User: The surface I'm asking about is a patch of strands and neighbouring loops, mostly greasy but dotted with charged side chains. It belongs to a lipocalin-like domain-containing protein from bacteria, and an 88-residue minibinder covers it with a short strand and three helices. Here are both chains.
Target sequence: MKKWFLVCLIFVTPLALADGHGDLGLEKRQPDAPMNVTSVVLGEDVTSVSAEGDMEGYGKVYVTYHLSYNAARTGGTVDGQGRGFTPDGYASGRFQGFWELVDGVVVMRNVVNITDNTMNLDVIKFNPLTRELVVQAYILK
Starting binder sequence: DDDYLDFDELVEVFNSFASSLDDDDLKTEQNKRILDSFFRGIDQPFRDKLDDLDDDDDDDEEYRKLRRQYRMFRQLKDKFKELIFDDD

A model of the two together, with the target as the first chain:
Amino acid sequence: MKKWFLVCLIFVTPLALADGHGDLGLEKRQPDAPMNVTSVVLGEDVTSVSAEGDMEGYGKVYVTYHLSYNAARTGGTVDGQGRGFTPDGYASGRFQGFWELVDGVVVMRNVVNITDNTMNLDVIKFNPLTRELVVQAYILK
Amino acid sequence: DDDYLDFDELVEVFNSFASSLDDDDLKTEQNKRILDSFFRGIDQPFRDKLDDLDDDDDDDEEYRKLRRQYRMFRQLKDKFKELIFDDD
């Protein structure tokens, strides 16, 4: 049952392609995911932000963002990983991108490669004063 | 709040990435590959969307709008190639 069912059901329908918009653009992979920030670790060259939360399709997600600084310390690069867990399995993603400080909010834009060969553009907004962190995942492929 | 990243917002993403790569400290081969992966990820779905509509009359307003956006996307891609290949 398990092996045959997985083969028959792996073709997830791309219902996210139900595009009612008149623009070229990106559909959401899933609804916006508020995350619970579990740590902020300050290093000399990198700040690491770890968070956890539920992301539809990925289950319980744990993620760490490594933020490097440009010379002005108002932006830089992002890299890191996320792991999602469900009762039936897991998903893994690796990402790289850039961040900038916009009105006190850290905005990250990351290209995410998932182990199932899908890709997202993640737009993350992290408010360091409130600890609110929200992931907006858009389908690249 | 929007469930869709529209074309104007997508252009803002391109401009943000391009601005980041204008900083010499961030203009690394790894970071250039980030943008290349981004463009490759979205080019085929955009082309497919246009192909799905090309059976329609050239007077189709939706098709003409998407064609203009795709031309602009290609121009942004070409400008990005100048940033990553002409960094002498």
């Amino acid at each position: 049952m398990k092996k045959w069912f997985l083969v028959c059901l792996i073709f997830v329908t791309p219902l996210a392609l139900a595009d009612g918009h008149g623009d070229l653009g990106l559909e959401k992979r899933q609804p916006d995911a508020p995350m619970n920030v579990t740590s902020v670790v300050l290093g000399e060259d990198v700040t690491s932000v770890s968070a956890e939360g539920d992301m539809e399709g990925y289950g319980k997600v744990y993620v760490t963002y490594h933020l490097s600084y440009n010379a002005a310390r108002t932006g830089g690069t992002v890299d890191g990983q996320g792991r999602g867990f469900t009762p039936d399995g897991y998903a893994s993603g690796r990402f790289q991108g850039f961040w900038e400080l916009v009105d006190g909010v850290v905005v990250m834009r990351n290209v995410v490669n998932i182990t199932d060969n899908t890709m997202n553009l993640d737009v993350i907004k992290f408010n360091p004063l409130t600890r609110e962190l929200v992931v907006q995942a858009y389908i690249l492929k | 709040d929007d469930d869709y990243l529209d074309f104007d917002e997508l252009v803002e993403v391109f401009n943000s990435f391009a601005s980041s790569l204008d900083d010499d400290d961030l203009k690394t081969e790894q970071n250039k590959r980030i943008l290349d992966s981004f463009f490759r990820g979205i080019d085929q779905p955009f082309r497919d969307k246009l192909d799905d509509l090309d059976d329609d009359d050239d007077d189709d307003e939706e098709y003409r709008k998407l064609r203009r956006q795709y031309r602009m996307f290609r121009q942004l891609k070409d400008k990005f190639k100048e940033l990553i290949f002409d960094d002498d």
What holds them together, and how far can I trust the answers?

Reply: Both the structures and the verdicts here are computed: each call on binding comes from scoring the interface in a predicted structure, not from a measurement. In the starting model, the binder's strand runs beside the target's G25 to K28, with Y4 and L5 making most of the contact. Helix 1 lies over the target's F98, R109 and L121. Helix 2 adds I34 and F38 on the same greasy patch, and its K49 pairs with the target's D19. Helix 3 brings K65, L66, Q69 and Y70 to the target's D23 and L24.

User: Start with the strand. Would you be able to tell me whether L5I damages the interface between this binder and the target?

Reply: Yes, binding likely suffers, and by a wide margin, so the starting design stays the running best. L5 shares a backbone-to-backbone hydrogen bond with the target's L26 and rests against the target's L26 and Y138. In the mutant, I5 is only marginally near the target's L24, and the whole binder is posed differently. Leucine and isoleucine are alike in size and greasiness, so the contacts show what is lost but not why.

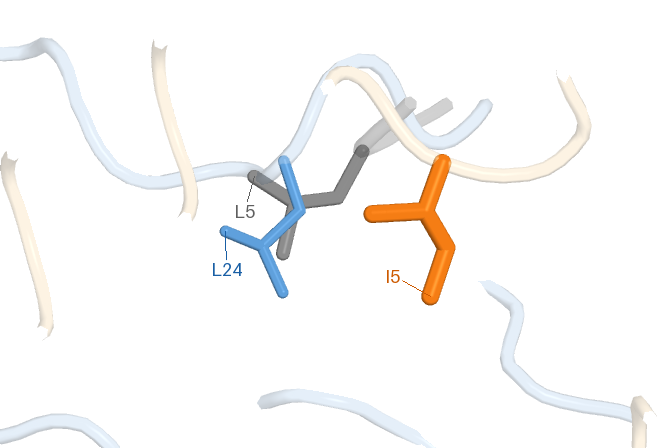
L5I, with the old binder laid onto the new pose: old side chain gray, new one orange, and the target's L24 blue. In every panel, a dashed line is a polar contact in that particular model; a bond that most other predictions lack is treated as absent in the text.

User: Now the far end of helix 1. Could you possibly give me your verdict on L21N: a help, a hindrance, or neither for binding the target?

Reply: A hindrance, and a large one by prediction; the running best is unchanged. L21 sits against the target's F98, a greasy side chain on a greasy ring. With N21 the model finds no pose it can trust, so there are no new contacts to read. A plausible reason is that polar asparagine is a poor partner for that phenylalanine.

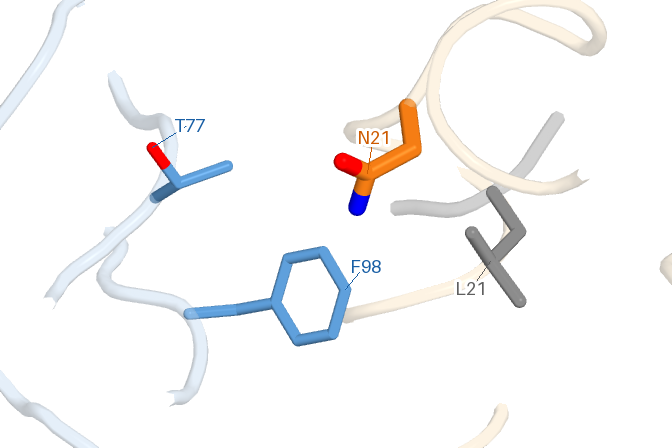
L21N laid onto the earlier design's pose, with the target's T77 and F98.

User: Over to helix 3. Predict the consequence of M72K for target engagement.

Reply: Probably weaker engagement, so M72 stays. Neither M72 nor K72 has a steady contact with the target in these models. The one recorded change is elsewhere: the binder's I34, on helix 2, no longer packs against the target's F98. That fits a weaker interface, but the contacts don't explain how an edit at 72 would cause it.

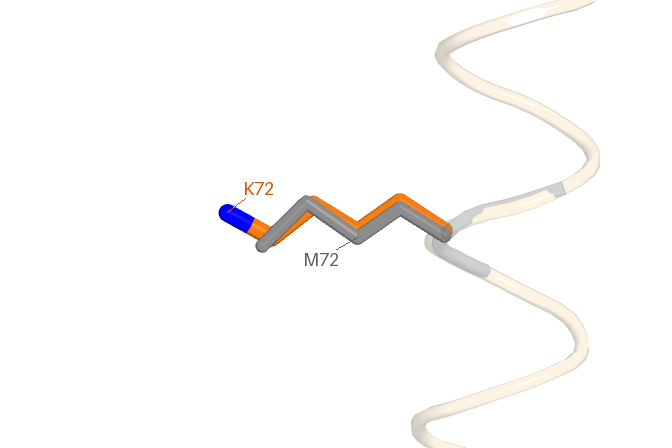
M72K, with no target residue close enough to be drawn.

User: Back to helix 1, near its middle. Quick question: does V13I make the binder bind the target better?

Reply: Yes, predicted binding goes up, and V13I is carried forward as the new running best. V13 touches the target's R109 and L121; I13 keeps R109 but loses L121. Meanwhile the binder's F38 gains contact with the target's G97, F98 and R109, while S20 lets go of F98 and I34 lets go of G97. Isoleucine is slightly larger and just as greasy, which may help this part of the interface fill in, though the gain shows up mostly at F38.

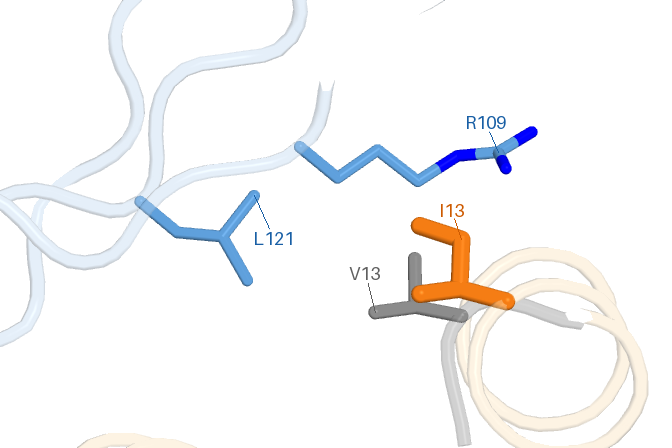
V13I beside the target's R109 and L121.

User: Same position, then, on the new running best. I would like to ask, if you don't mind, whether I13K is bad news for the binding of the binder.

Reply: Yes, it's bad news, with a large predicted drop, and I13 stays. I13 rests against the target's R109. K13 still touches that arginine, but now sets one positive charge near another, which is the likely problem. The pose shifts as well: the binder's Y4 loses its side-chain hydrogen bond to the backbone of the target's D23 and its packing on L24 and L26. New contacts from L5, F14 and F17 don't make up for it.

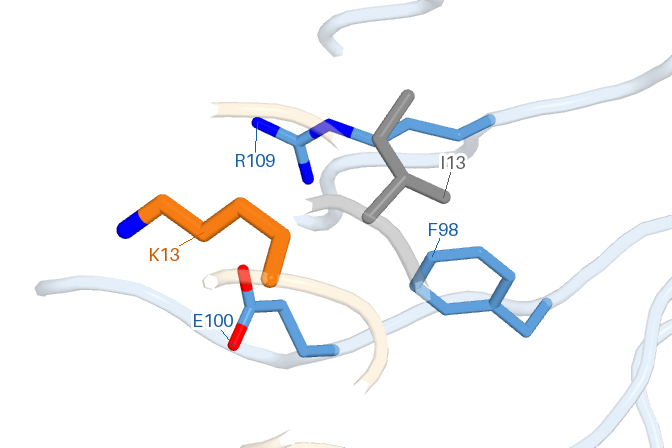
I13K, with the old binder laid onto the new pose, near the target's F98, E100 and R109.

User: One turn further along helix 1 is an aromatic residue. Would you be able to tell me whether F17Y damages the interface between this binder and the target?

Reply: Yes, binding likely suffers badly, and the running best keeps F17. F17 packs on the target's F98 and R109. Y17 still packs on F98, but trades its packing on R109 for a hydrogen bond to that residue's backbone. Nearby, the binder's S16 loses its hydrogen bond to R109, and further off Y4 and D23 each lose a contact. The added hydroxyl probably sits poorly in a spot that suits a plain greasy ring.

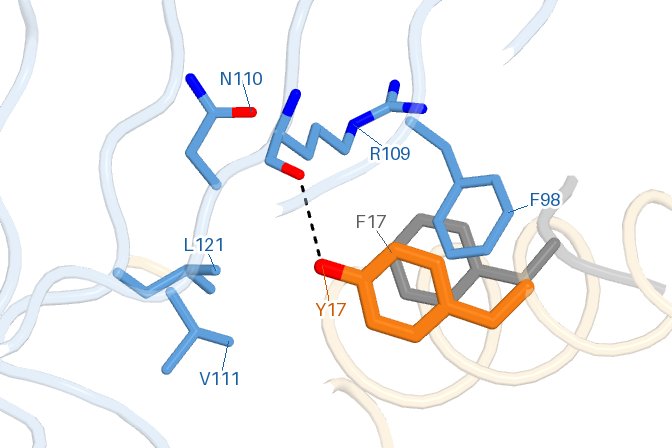
F17Y among the target's F98, R109, N110, V111 and L121.

User: Near the end of the same helix is a small polar residue. Could you possibly give me your verdict on S20V: a help, a hindrance, or neither for binding the target?

Reply: A help, by prediction. S20V joins V13I in the new running best. S20 is only just within reach of the target's W99, whereas V20 packs on the target's G76 and E100. Other binder residues gain too: A18 reaches W4, D23 reaches N70, and I34 is back on G97. The likely reason is simple: valine is larger and greasier than serine, so it covers surface that serine leaves bare.

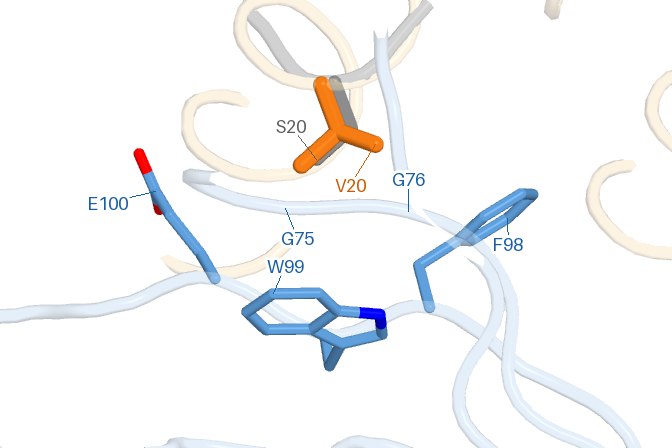
S20V, with the old binder laid onto the new pose, near the target's G75, G76, F98, W99 and E100.

User: With I13 and V20 both in place, position 21 has new surroundings. Predict the consequence of L21N for target engagement.

Reply: Probably much weaker engagement, so L21 stays. This time there is a pose to read, though it shifts. L21 packs on the target's F98; N21 leaves that ring and instead hydrogen-bonds to and packs on the target's N70. The binder's A18 also loses W4, and Y4 loses L24. A polar contact at N70 seems a poor exchange for greasy cover over F98.

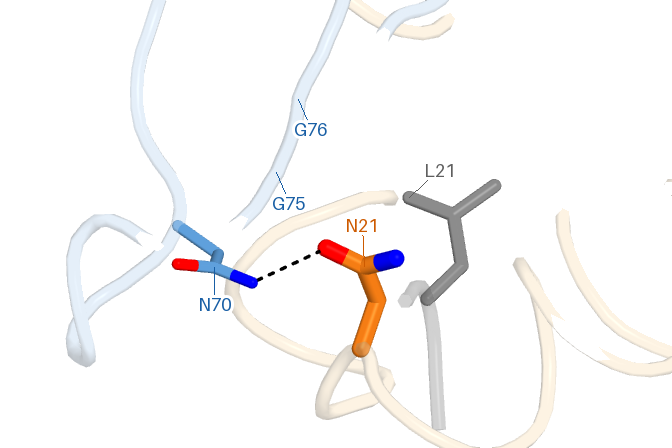
L21N, with the old binder laid onto the new pose, near the target's N70, G75 and G76.

User: At the start of the chain, just before the strand, quick question: does D3E make the binder bind the target better?

Reply: No, predicted binding stays about the same, and the running best is unchanged. D3 shares a backbone-to-backbone hydrogen bond with the target's K28 and also packs on it. E3 keeps the hydrogen bond and loses the packing. Both side chains are acidic, so the negative charge near that lysine is kept, which may be why so little changes.

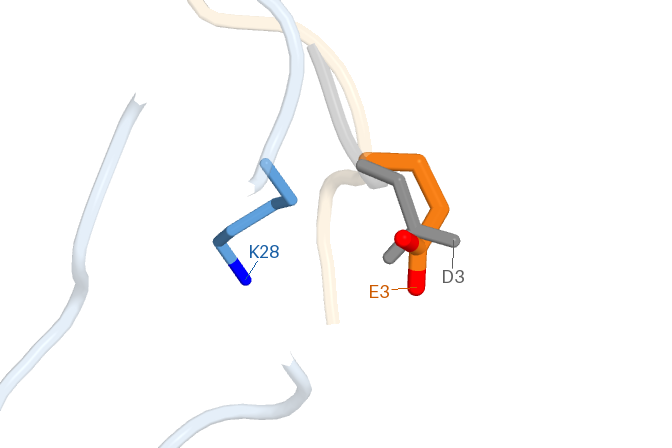
D3E beside the target's K28.

User: Position 13 once more, with a different side chain. I would like to ask, if you don't mind, whether I13R is bad news for the binding of the binder.

Reply: Yes, it's bad news, again with a large predicted drop, so I13 remains. R13 does find a partner, forming a salt bridge with the target's E100. But it also packs on the target's R109, the residue I13 rests against, so like charges meet there. The pose shifts, and the binder's Y4 loses its hydrogen bond to the backbone of D23 and its packing on L24. The salt bridge apparently doesn't repay the cost of a positive charge beside R109.

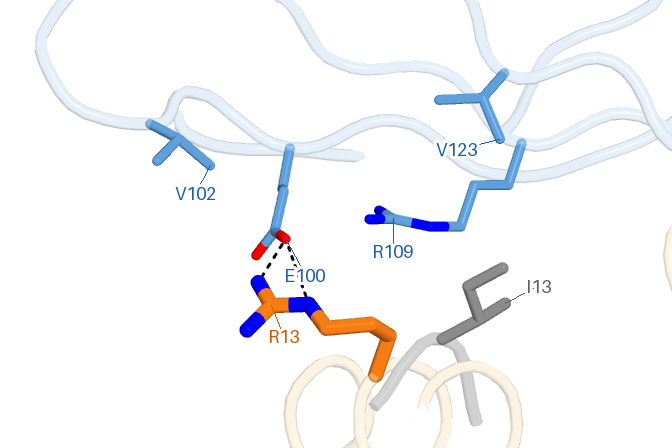
I13R near the target's E100, V102, R109 and V123.

User: Next, an acidic residue on helix 3. Would you be able to tell me whether E62D damages the interface between this binder and the target?

Reply: No, binding likely holds, with no real change, and the running best keeps E62. Neither E62 nor D62 has a steady contact with the target. The edit also keeps the negative charge and only shortens the side chain, so a flat result is what one would expect.

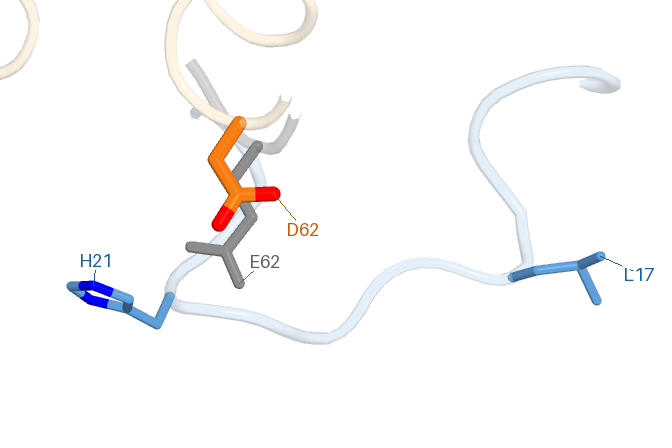
E62D, with the target's L17 and H21 drawn.

User: On helix 2 there is a lysine facing the target's loops. Could you possibly give me your verdict on K49R: a help, a hindrance, or neither for binding the target?

Reply: Neither, really, by prediction; K49 stays. In the running best, K49 packs on the target's L24. R49 gives that up and hydrogen-bonds to the backbone of the target's H21 and D23. The positive charge is the same, and one kind of contact seems to stand in for the other.

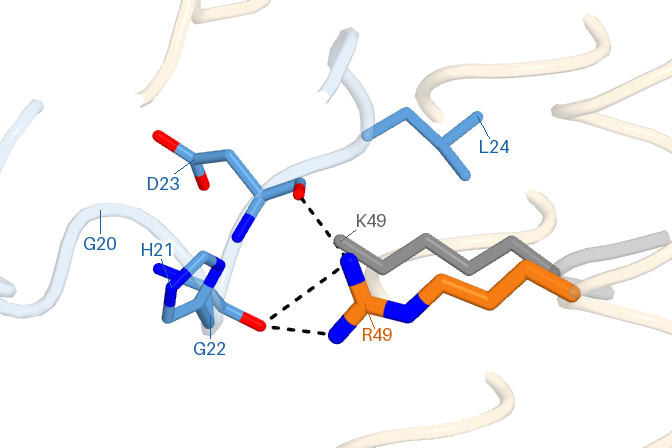
K49R near the target's G20, H21, G22, D23 and L24.

User: Back at position 21, this time with a greasy replacement. Predict the consequence of L21I for target engagement.

Reply: Probably no change in engagement, and L21 is kept. I21 still packs on the target's F98, just as L21 does. Two contacts elsewhere drop out, from the binder's A18 to W4 and from M72 to F11, without a visible cost. The side chain is still greasy and much the same size, which probably explains the even result.

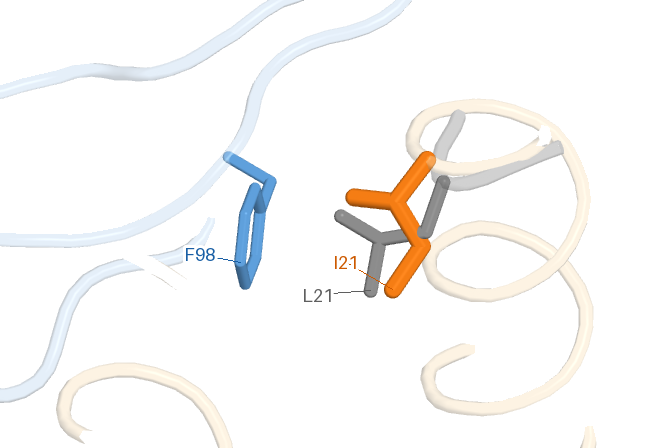
L21I against the target's F98.

User: Towards the end of helix 3, quick question: does L83Q make the binder bind the target better?

Reply: No, predicted binding stays about the same, so the running best holds. L83 packs on the target's W4. Q83 loses that and is only marginally near the target's K3 and L6. The contact with W4 therefore seems to add little to the prediction.

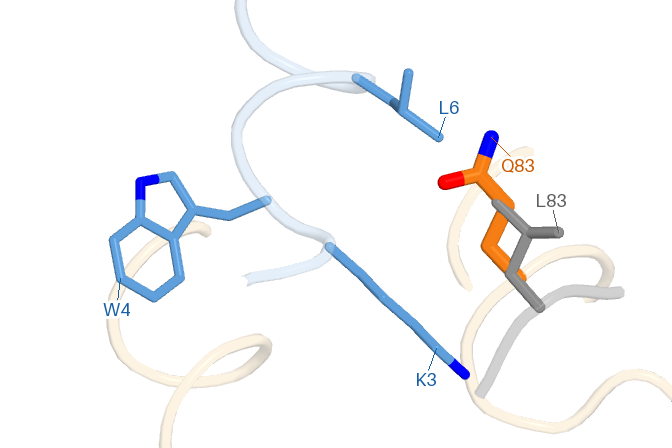
L83Q near the target's K3, W4 and L6.

User: And a charge at that same position? I would like to ask, if you don't mind, whether L83E is bad news for the binding of the binder.

Reply: No, it's neither good nor bad in the prediction, and L83 stays. E83 has no steady contact with the target at all, so the packing on W4 is lost outright. The result is still level, which again suggests that this edge of the interface carries little weight.

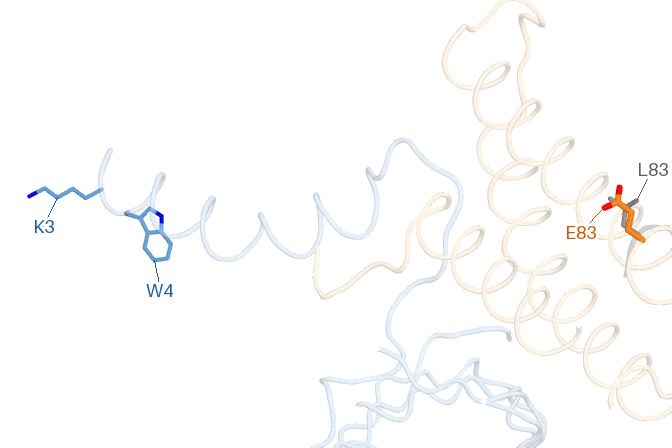
L83E near the target's K3 and W4.

User: A little earlier on helix 3 is another leucine. Would you be able to tell me whether L76M damages the interface between this binder and the target?

Reply: No, binding likely holds at the same level, and the running best keeps L76. Neither L76 nor M76 makes steady contact with the target. One greasy side chain replaces another of similar size, so there is little here to move the prediction.

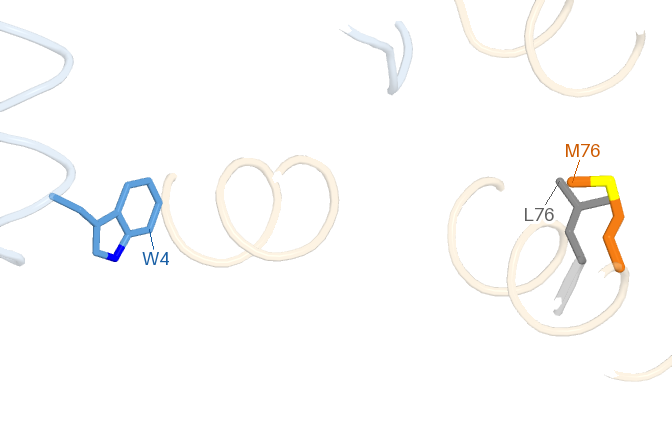
L76M, with the target's W4 drawn.

User: On helix 2, past K49, there is a leucine at 53. Could you possibly give me your verdict on L53F: a help, a hindrance, or neither for binding the target?

Reply: Neither, really, as far as the prediction goes, and L53 stays. Neither L53 nor F53 has a steady contact with the target. The only recorded gain is elsewhere, where the binder's Y4 now packs on the target's G20, and it makes no visible difference. A larger greasy side chain has little to offer where it doesn't meet the target.

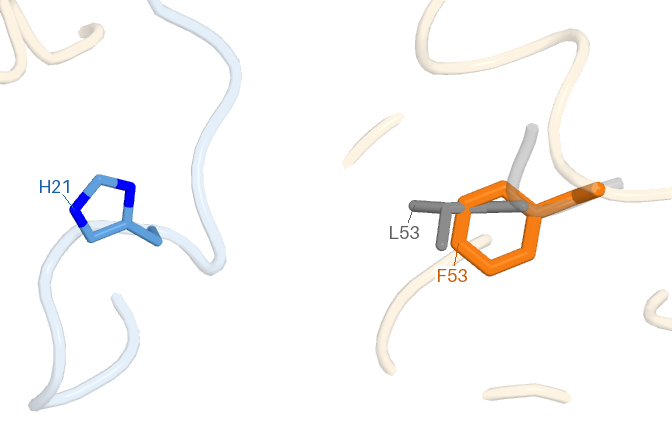
L53F, with the target's H21 drawn.

User: So which design comes out on top, and how does it compare with the start?

Reply: The best is the starting design with two edits, V13I and S20V, and it is predicted to bind far better than the start. Each edit gave a plain predicted gain when it was added.
Final binder sequence: DDDYLDFDELVEIFNSFASVLDDDDLKTEQNKRILDSFFRGIDQPFRDKLDDLDDDDDDDEEYRKLRRQYRMFRQLKDKFKELIFDDD
In this model, I13 sits on the target's R109, V20 on G76 and E100, and F38 spreads across G97, F98, R109, N110, V111 and L121.

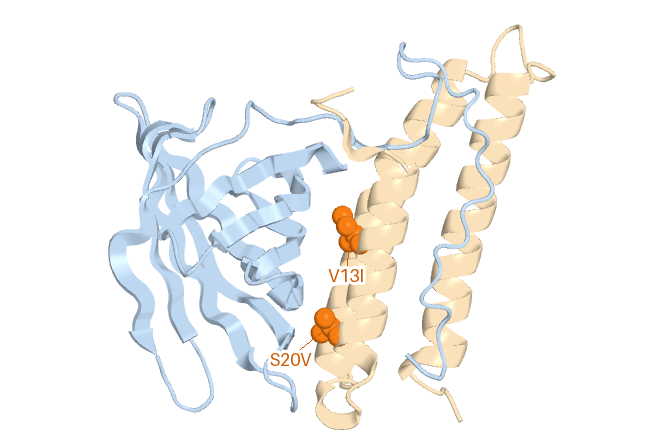
The whole final complex, target pale blue and binder pale orange, with the side chains that differ from the start, V13I and S20V, as orange spheres.

User: What does this target want from a binder, then?

Reply: Above all, the predictions favor a greasy face on helix 1. Position 13 wants a greasy side chain beside the target's R109: isoleucine does better than valine, while lysine and arginine both do far worse, even when arginine finds E100. Position 17 favors phenylalanine over tyrosine. Position 20 favors valine over serine. Position 21 wants leucine or isoleucine over F98, and asparagine fails there in both backgrounds.

On the strand, the predictions favor leucine at position 5 over even its close relative isoleucine, though the contacts don't say why. At the edges, keeping the charge appears to be enough: aspartate or glutamate at 3 near the target's K28, lysine or arginine at 49 by the loop from H21 to L24. Position 83 accepts leucine, glutamine or glutamate, and the single swaps at 53, 62 and 76 change nothing visible. Position 72 favors methionine over lysine, but that rests on one unexplained result in the starting design.

Y4, F38, K65 and Q69 also make many of the modelled contacts. No edit tests them, so their importance is only inferred. What the predictions advise against is a positive charge next to R109, or a polar group where the binder's greasy side chains meet F98.